Substitutions in a minibinder against an archaeal BON domain-containing protein

The target, an archaeal BON domain-containing protein or one domain of it: MILLWSVRLSVDSPFANSLASSLSSEEDVTISGNIFSFTLNEARAKDARAMWNTRMRSLVIARKVIEVMDS

The starting minibinder, 77 residues long: MRYEIRIIPTAPAKDIDPEIAESYLKMLATRMIRELFAGVKKGSGLKYRAKITDIQYAESADGKTVSATVFMAVEEL

Folding the sequences together gives this model.
Amino acid sequence: MILLWSVRLSVDSPFANSLASSLSSEEDVTISGNIFSFTLNEARAKDARAMWNTRMRSLVIARKVIEVMDS
Amino acid sequence: MRYEIRIIPTAPAKDIDPEIAESYLKMLATRMIRELFAGVKKGSGLKYRAKITDIQYAESADGKTVSATVFMAVEEL
């Protein structure tokens, strides 16, 4: 029986601040230089997966917006 | 883009061999890894290279829980 699932993501990107800003309303994001990170904590594996998928979708969208602005 | 991911299942400490408990936590973390990346791959079409770089095991100070931390390095191709 698993009591807790913690999943931490750290991303190294020259756009770390912009990416982190897109997630800050959803998570407590920490930034250090070009690295931002956040941690998901869920009691059930299915909830950890669901939150992960949601956060990855938000990150993909933010990345696409940044790519358009840099083009 | 490069990522580091830590997958950390925590379980109650049981009166069993620590090596068995560690193997169980590693197996569950490995399965979670596969499931997390399956979701990203289907949803985004991203291609990546992933490798487990370290696994650390810990027992809580009160001895009531054990955990595994699986470290992964991920590079988008």

The site is an exposed strand edge on the target and the helical surface beside it. The binder's first strand pairs with that edge through backbone hydrogen bonds running from target L3 to D12. Its first helix lies across target W5, R49, W52 and M56, and its third strand reaches target R63. All structures and effects on binding described here are computed, not measured. Each variant is compared with the parent, meaning the best design up to that point.

The first variant is R6->E/I8->T, and predicted binding improves. Both positions lie in the binder's first strand and keep their backbone hydrogen bonds, to target R8 and S6 respectively. Binder R6 puts a positive charge beside target R8, whereas glutamate rests against the same arginine without that repulsion. Threonine gives up the packing that isoleucine has with target S6. Relief of the repulsion is a plausible reason for the gain, but the substitutions arrive together and neither can take sole credit. This variant becomes the parent.

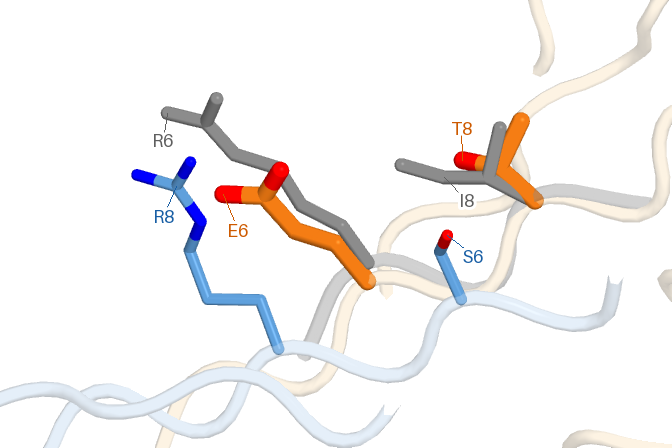
R6->E/I8->T beside target S6 and R8, with old side chains in gray, new ones in orange and target residues in blue. The close-ups each come from a single predicted structure, whose polar contacts are dashed; the text counts only contacts that most of the models share.

With I7->Y, the resulting design is predicted to bind far more loosely than the parent. Binder I7 points from the first strand into target W5 and V7. The tyrosine variant cannot be placed on the target with any confidence, so its contacts are unknown. Probably a space that suits a compact aliphatic side chain cannot take a large ring with a polar tip. I7 stays.

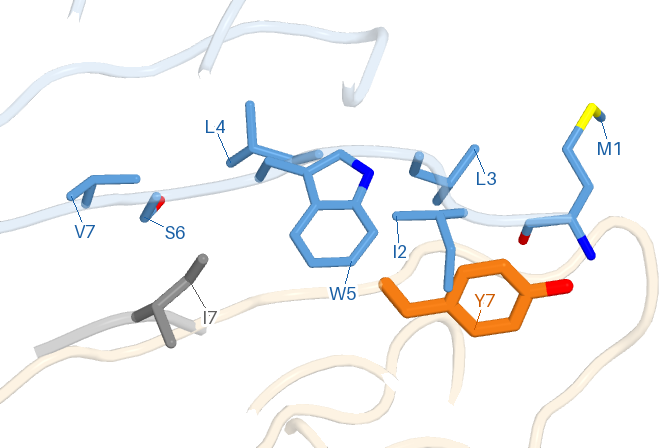
I7->Y laid onto the parent's pose, with target residues M1 through V7.

Setting E76->Q against the parent gives a tie in modelled binding. Binder E76, in the third strand, forms a salt bridge with target R63, and glutamine replaces it with a hydrogen bond to the same residue. A neutral polar partner appears to serve this arginine about as well as a charged one. The parent is kept.

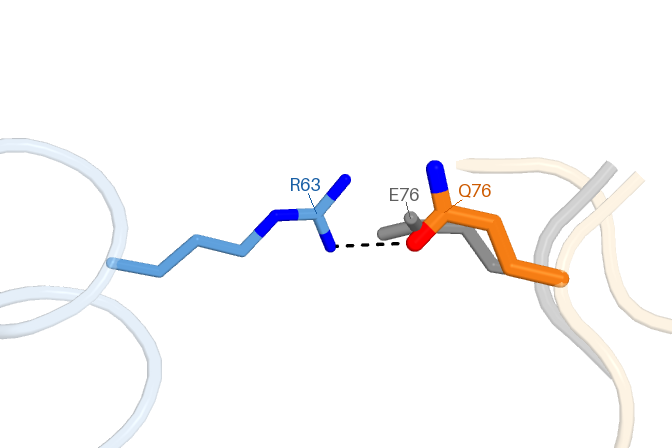
E76->Q with target R63.

The E6->H variant's affinity is estimated to be close to the parent's. Histidine retains the backbone hydrogen bond to target R8 but no longer lies against its side chain. This suggests that, if position 6 contributes to the earlier gain, removing arginine matters more than supplying a negative charge. E6 is carried forward.

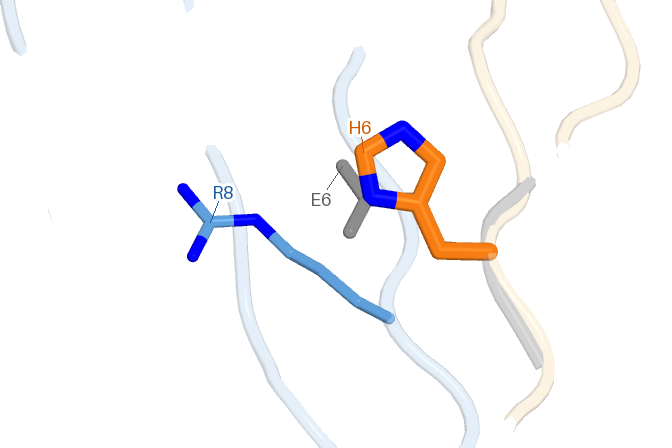
E6->H with target R8.

Next is K51->E, and predicted binding holds. Position 51 is in the binder's second strand, where neither lysine nor glutamate makes a lasting contact with the target. That is presumably why even a charge reversal has so little effect. The parent keeps K51.

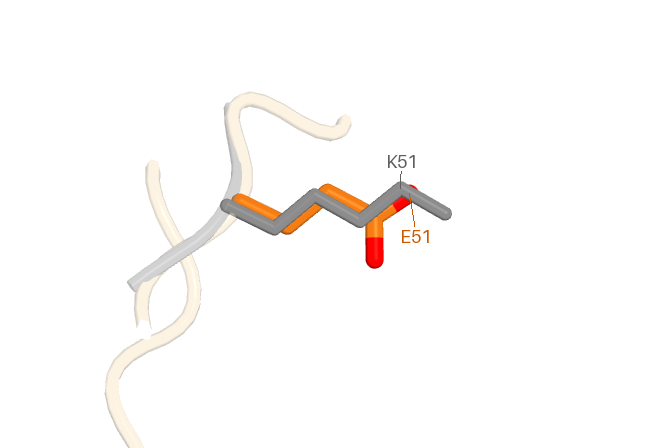
K51->E, with no target residue near enough to draw.

P12->D yields a design expected to bind about as tightly as the parent. Binder P12, at the far end of the first strand, sits against target L3, and aspartate does the same. The contact evidently does not need the proline ring, but the substitution offers no gain and is not taken up.

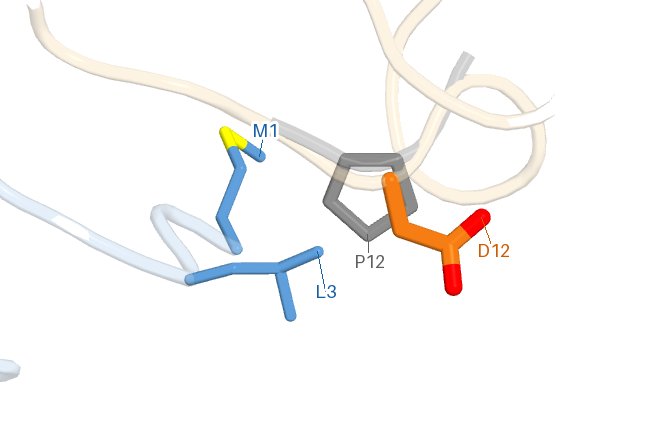
P12->D with target M1 and L3.

Between A11->L and the parent, computed binding comes out even. Binder A11, also in the first strand, only grazes target M1, I2 and L3. Leucine reaches far enough to pack against target M1 and L3, but neighbouring binder T10 loses its backbone hydrogen bond to target L3. The two changes may cancel, or contacts at this end of the target may simply be worth little. A11 remains.

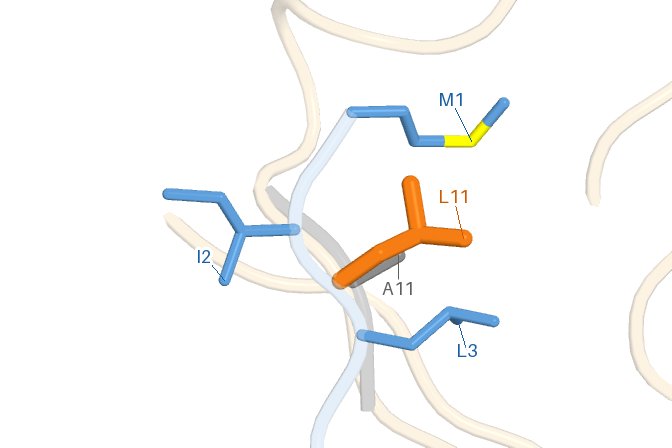
A11->L with target M1, I2 and L3.

For R34->K, the estimated affinity is near that of the parent. This position is in the binder's first helix, but neither side chain engages the target consistently, and the positive charge is conserved. The parent is unchanged.

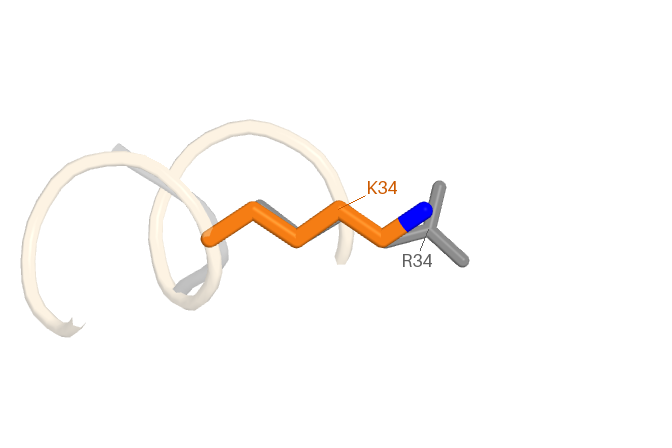
R34->K, with no target residue within drawing range.

The next variant is R2->H/V40->F, and modelled binding stays level. In the binder's first strand, histidine keeps the backbone hydrogen bond that arginine makes with target D12. In the first helix, V40 touches target W52 and M56, while phenylalanine touches only M56, so the larger ring finds no additional partner. Both substitutions may be harmless, although opposing effects cannot be excluded. Neither is retained.

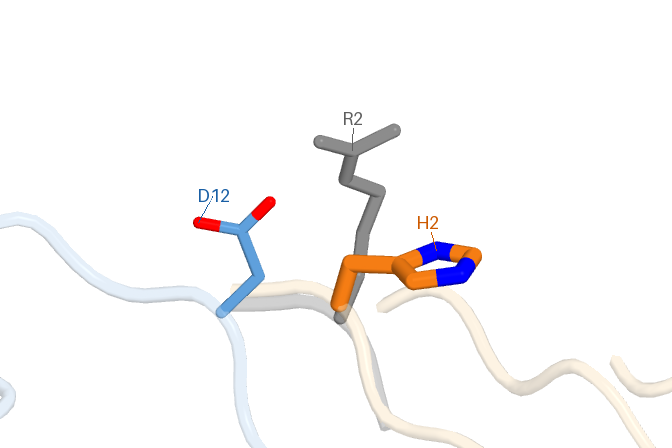
R2->H with target D12.

P9->W produces a design predicted to bind more loosely than the parent. Binder P9, in the first strand, fits against target I2 and W5. Tryptophan keeps the W5 contact but trades target I2 for L3, and its neighbours are disturbed. Binder T10 loses its backbone hydrogen bond to target L3, binder P12 shifts from target L3 to target M1, and binder L28 comes away from target I2. The bulky indole seems to pry apart an arrangement that proline fits, and P9 is kept.

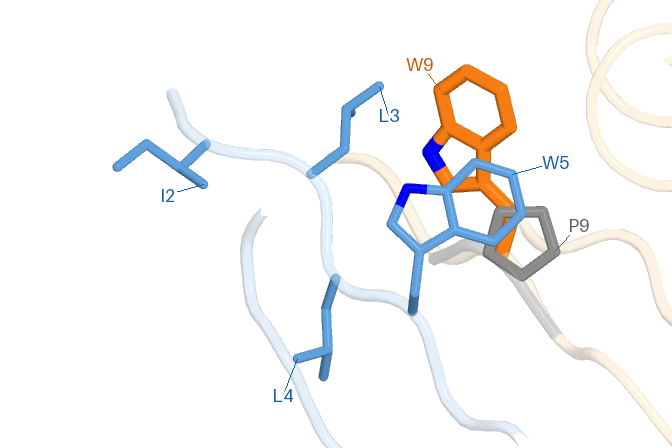
P9->W with target I2, L3, L4 and W5.

Comparing G43->I with the parent, the advantage in predicted binding goes to the variant. Binder G43, in the first helix, has no side chain and no persistent contact with the target. Isoleucine reaches N53, M56 and R57 on the target helix. The likely benefit is extra buried surface, since the methionine and the aliphatic stem of the arginine both suit a hydrophobic partner. Replacing glycine may also steady the binder's helix. This variant is the new parent.

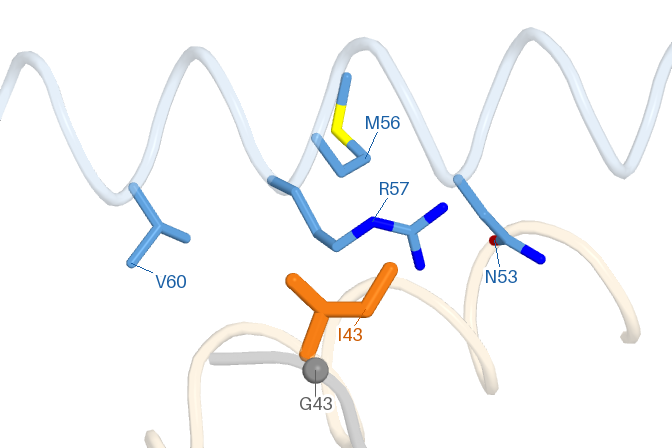
G43->I with target N53, M56, R57 and V60.

The affinity of the V40->M variant is estimated to be higher than the parent's. Position 40 lies one helical turn from binder I43. Valine contacts target W52 and M56, whereas methionine contacts M56 alone. Elsewhere, binder M1 gains a contact with target S13, and binder Y3 loses one with target L59. These contacts do not really explain the gain, especially as phenylalanine also meets M56 and brings no improvement in combination with R2->H. Flexible methionine may just fit the surface better. M40 becomes part of the parent.

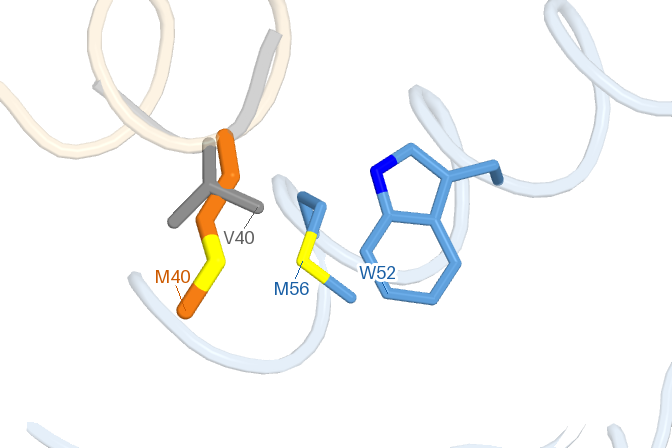
V40->M with target W52 and M56.

Turning to E35->Q/L36->A, computed binding holds. Both residues are in the binder's first helix. Glutamine still lies along target R49, with a hydrogen bond in place of glutamate's salt bridge. Alanine loses leucine's contacts with target V7 and R49 but keeps both the packing and the backbone hydrogen bond with target W52. The retained contacts may be the ones that matter, though the pair does not separate the two positions. E35 and L36 stay.

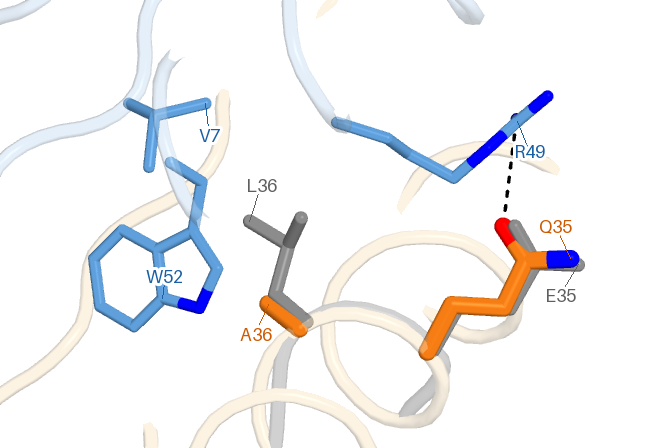
E35->Q/L36->A with target V7, R49 and W52.

At the same positions, E35->D/L36->V gives a design expected to bind about as tightly as the parent. The shorter aspartate touches target R49 without forming the salt bridge. Valine, like alanine, keeps the interactions with target W52 and gives up V7 and R49. Taken together, the two variants suggest that neither this salt bridge nor leucine's full reach is essential. The parent stands.

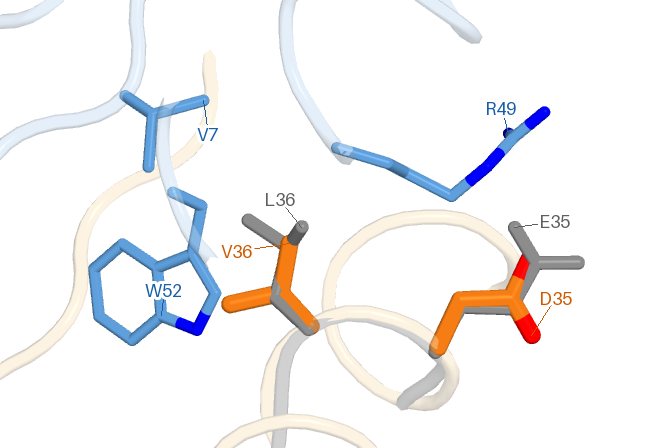
E35->D/L36->V with target V7, R49 and W52.

M32->E versus the parent is a draw in predicted binding. Binder M32, in the first helix, nestles among target W5, A45, A48 and R49. Glutamate keeps W5 and A45, loses A48 and forms a salt bridge with R49. Contacts around the target's N-terminus also rearrange: binder D15, I16 and Y24 pick up target M1, while binder P9 leaves target I2, and target L3 loses its hydrogen bond with binder T10 and its packing with binder P12. The gains and losses may balance. M32 is retained.

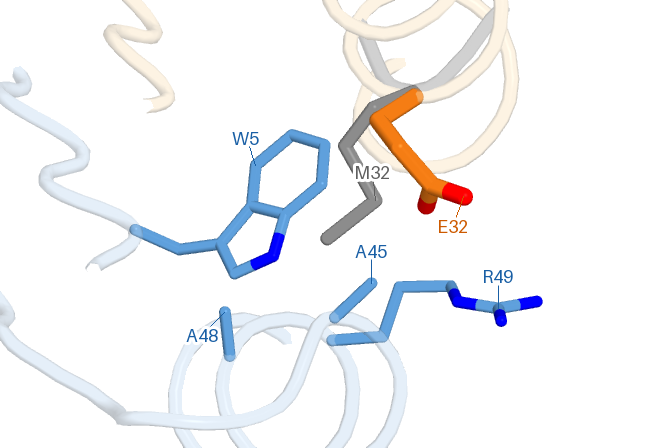
M32->E with target W5, A45, A48 and R49.

The E4->M/A11->F variant has an estimated affinity similar to the parent's. Both substitutions are in the binder's first strand. Methionine preserves the hydrogen bond to target S10, which is made by the backbone. Phenylalanine settles against target M1 and I2, which alanine only brushes. As with leucine at position 11, the added contact brings no evident benefit, perhaps because the target's terminus is mobile. Neither substitution is carried forward.

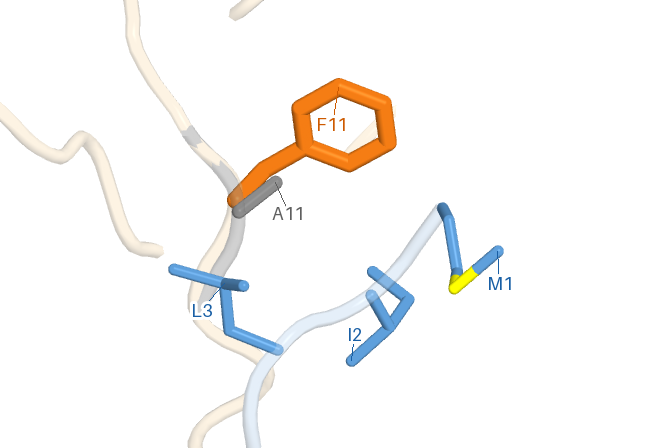
A11->F with target M1, I2 and L3.

The best design overall is R6->E/I8->T/V40->M/G43->I, which is predicted to bind far better than the starting design. Its interface is modelled with confidence and also shows salt bridges from binder R2 to target D12 and from binder E6 to target R8.

Its sequence: MRYEIEITPTAPAKDIDPEIAESYLKMLATRMIRELFAGMKKISGLKYRAKITDIQYAESADGKTVSATVFMAVEEL

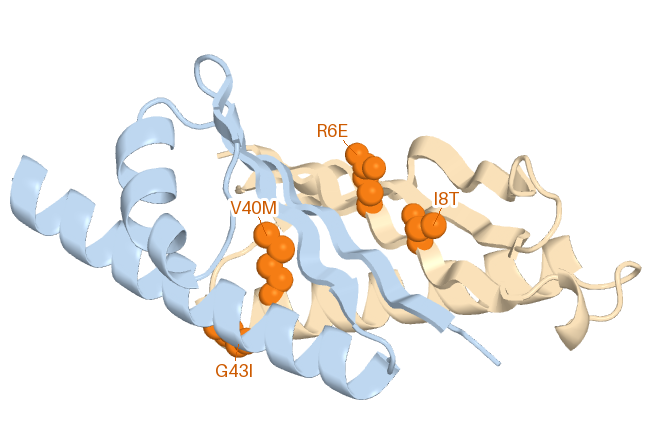
The whole final complex, with the target in pale blue, the binder in pale orange and the side chains that differ from the start as orange spheres.

Against this target, the predictions favor a binder that pairs a strand with the exposed edge and covers the neighbouring helix with well-fitted hydrophobic side chains. Binder positions 2, 4, 6, 8 and 10 supply the backbone hydrogen bonds, which survive the substitutions tried at the first four. Opposite target R8, glutamate or histidine looks preferable to arginine at position 6, with the caveat that the gain comes together with threonine at position 8. Positions 7 and 9, against target W5, call for compact nonpolar residues such as isoleucine and proline. Large aromatics there are the clearest thing to avoid, above all tyrosine at 7.

On the binder's helix, the predictions favor methionine at 40 and isoleucine at 43, both against target M56 and each supported by a single substitution. Positions 32 and 36 cover target W5 and W52 with more latitude, accepting glutamate at 32 and, in paired substitutions, smaller aliphatic residues at 36. The salt bridges from binder positions 35 and 76 to target R49 and R63 appear replaceable by neutral hydrogen bonds. Little is expected from adding bulk at position 11 or from changing residues that do not engage the target.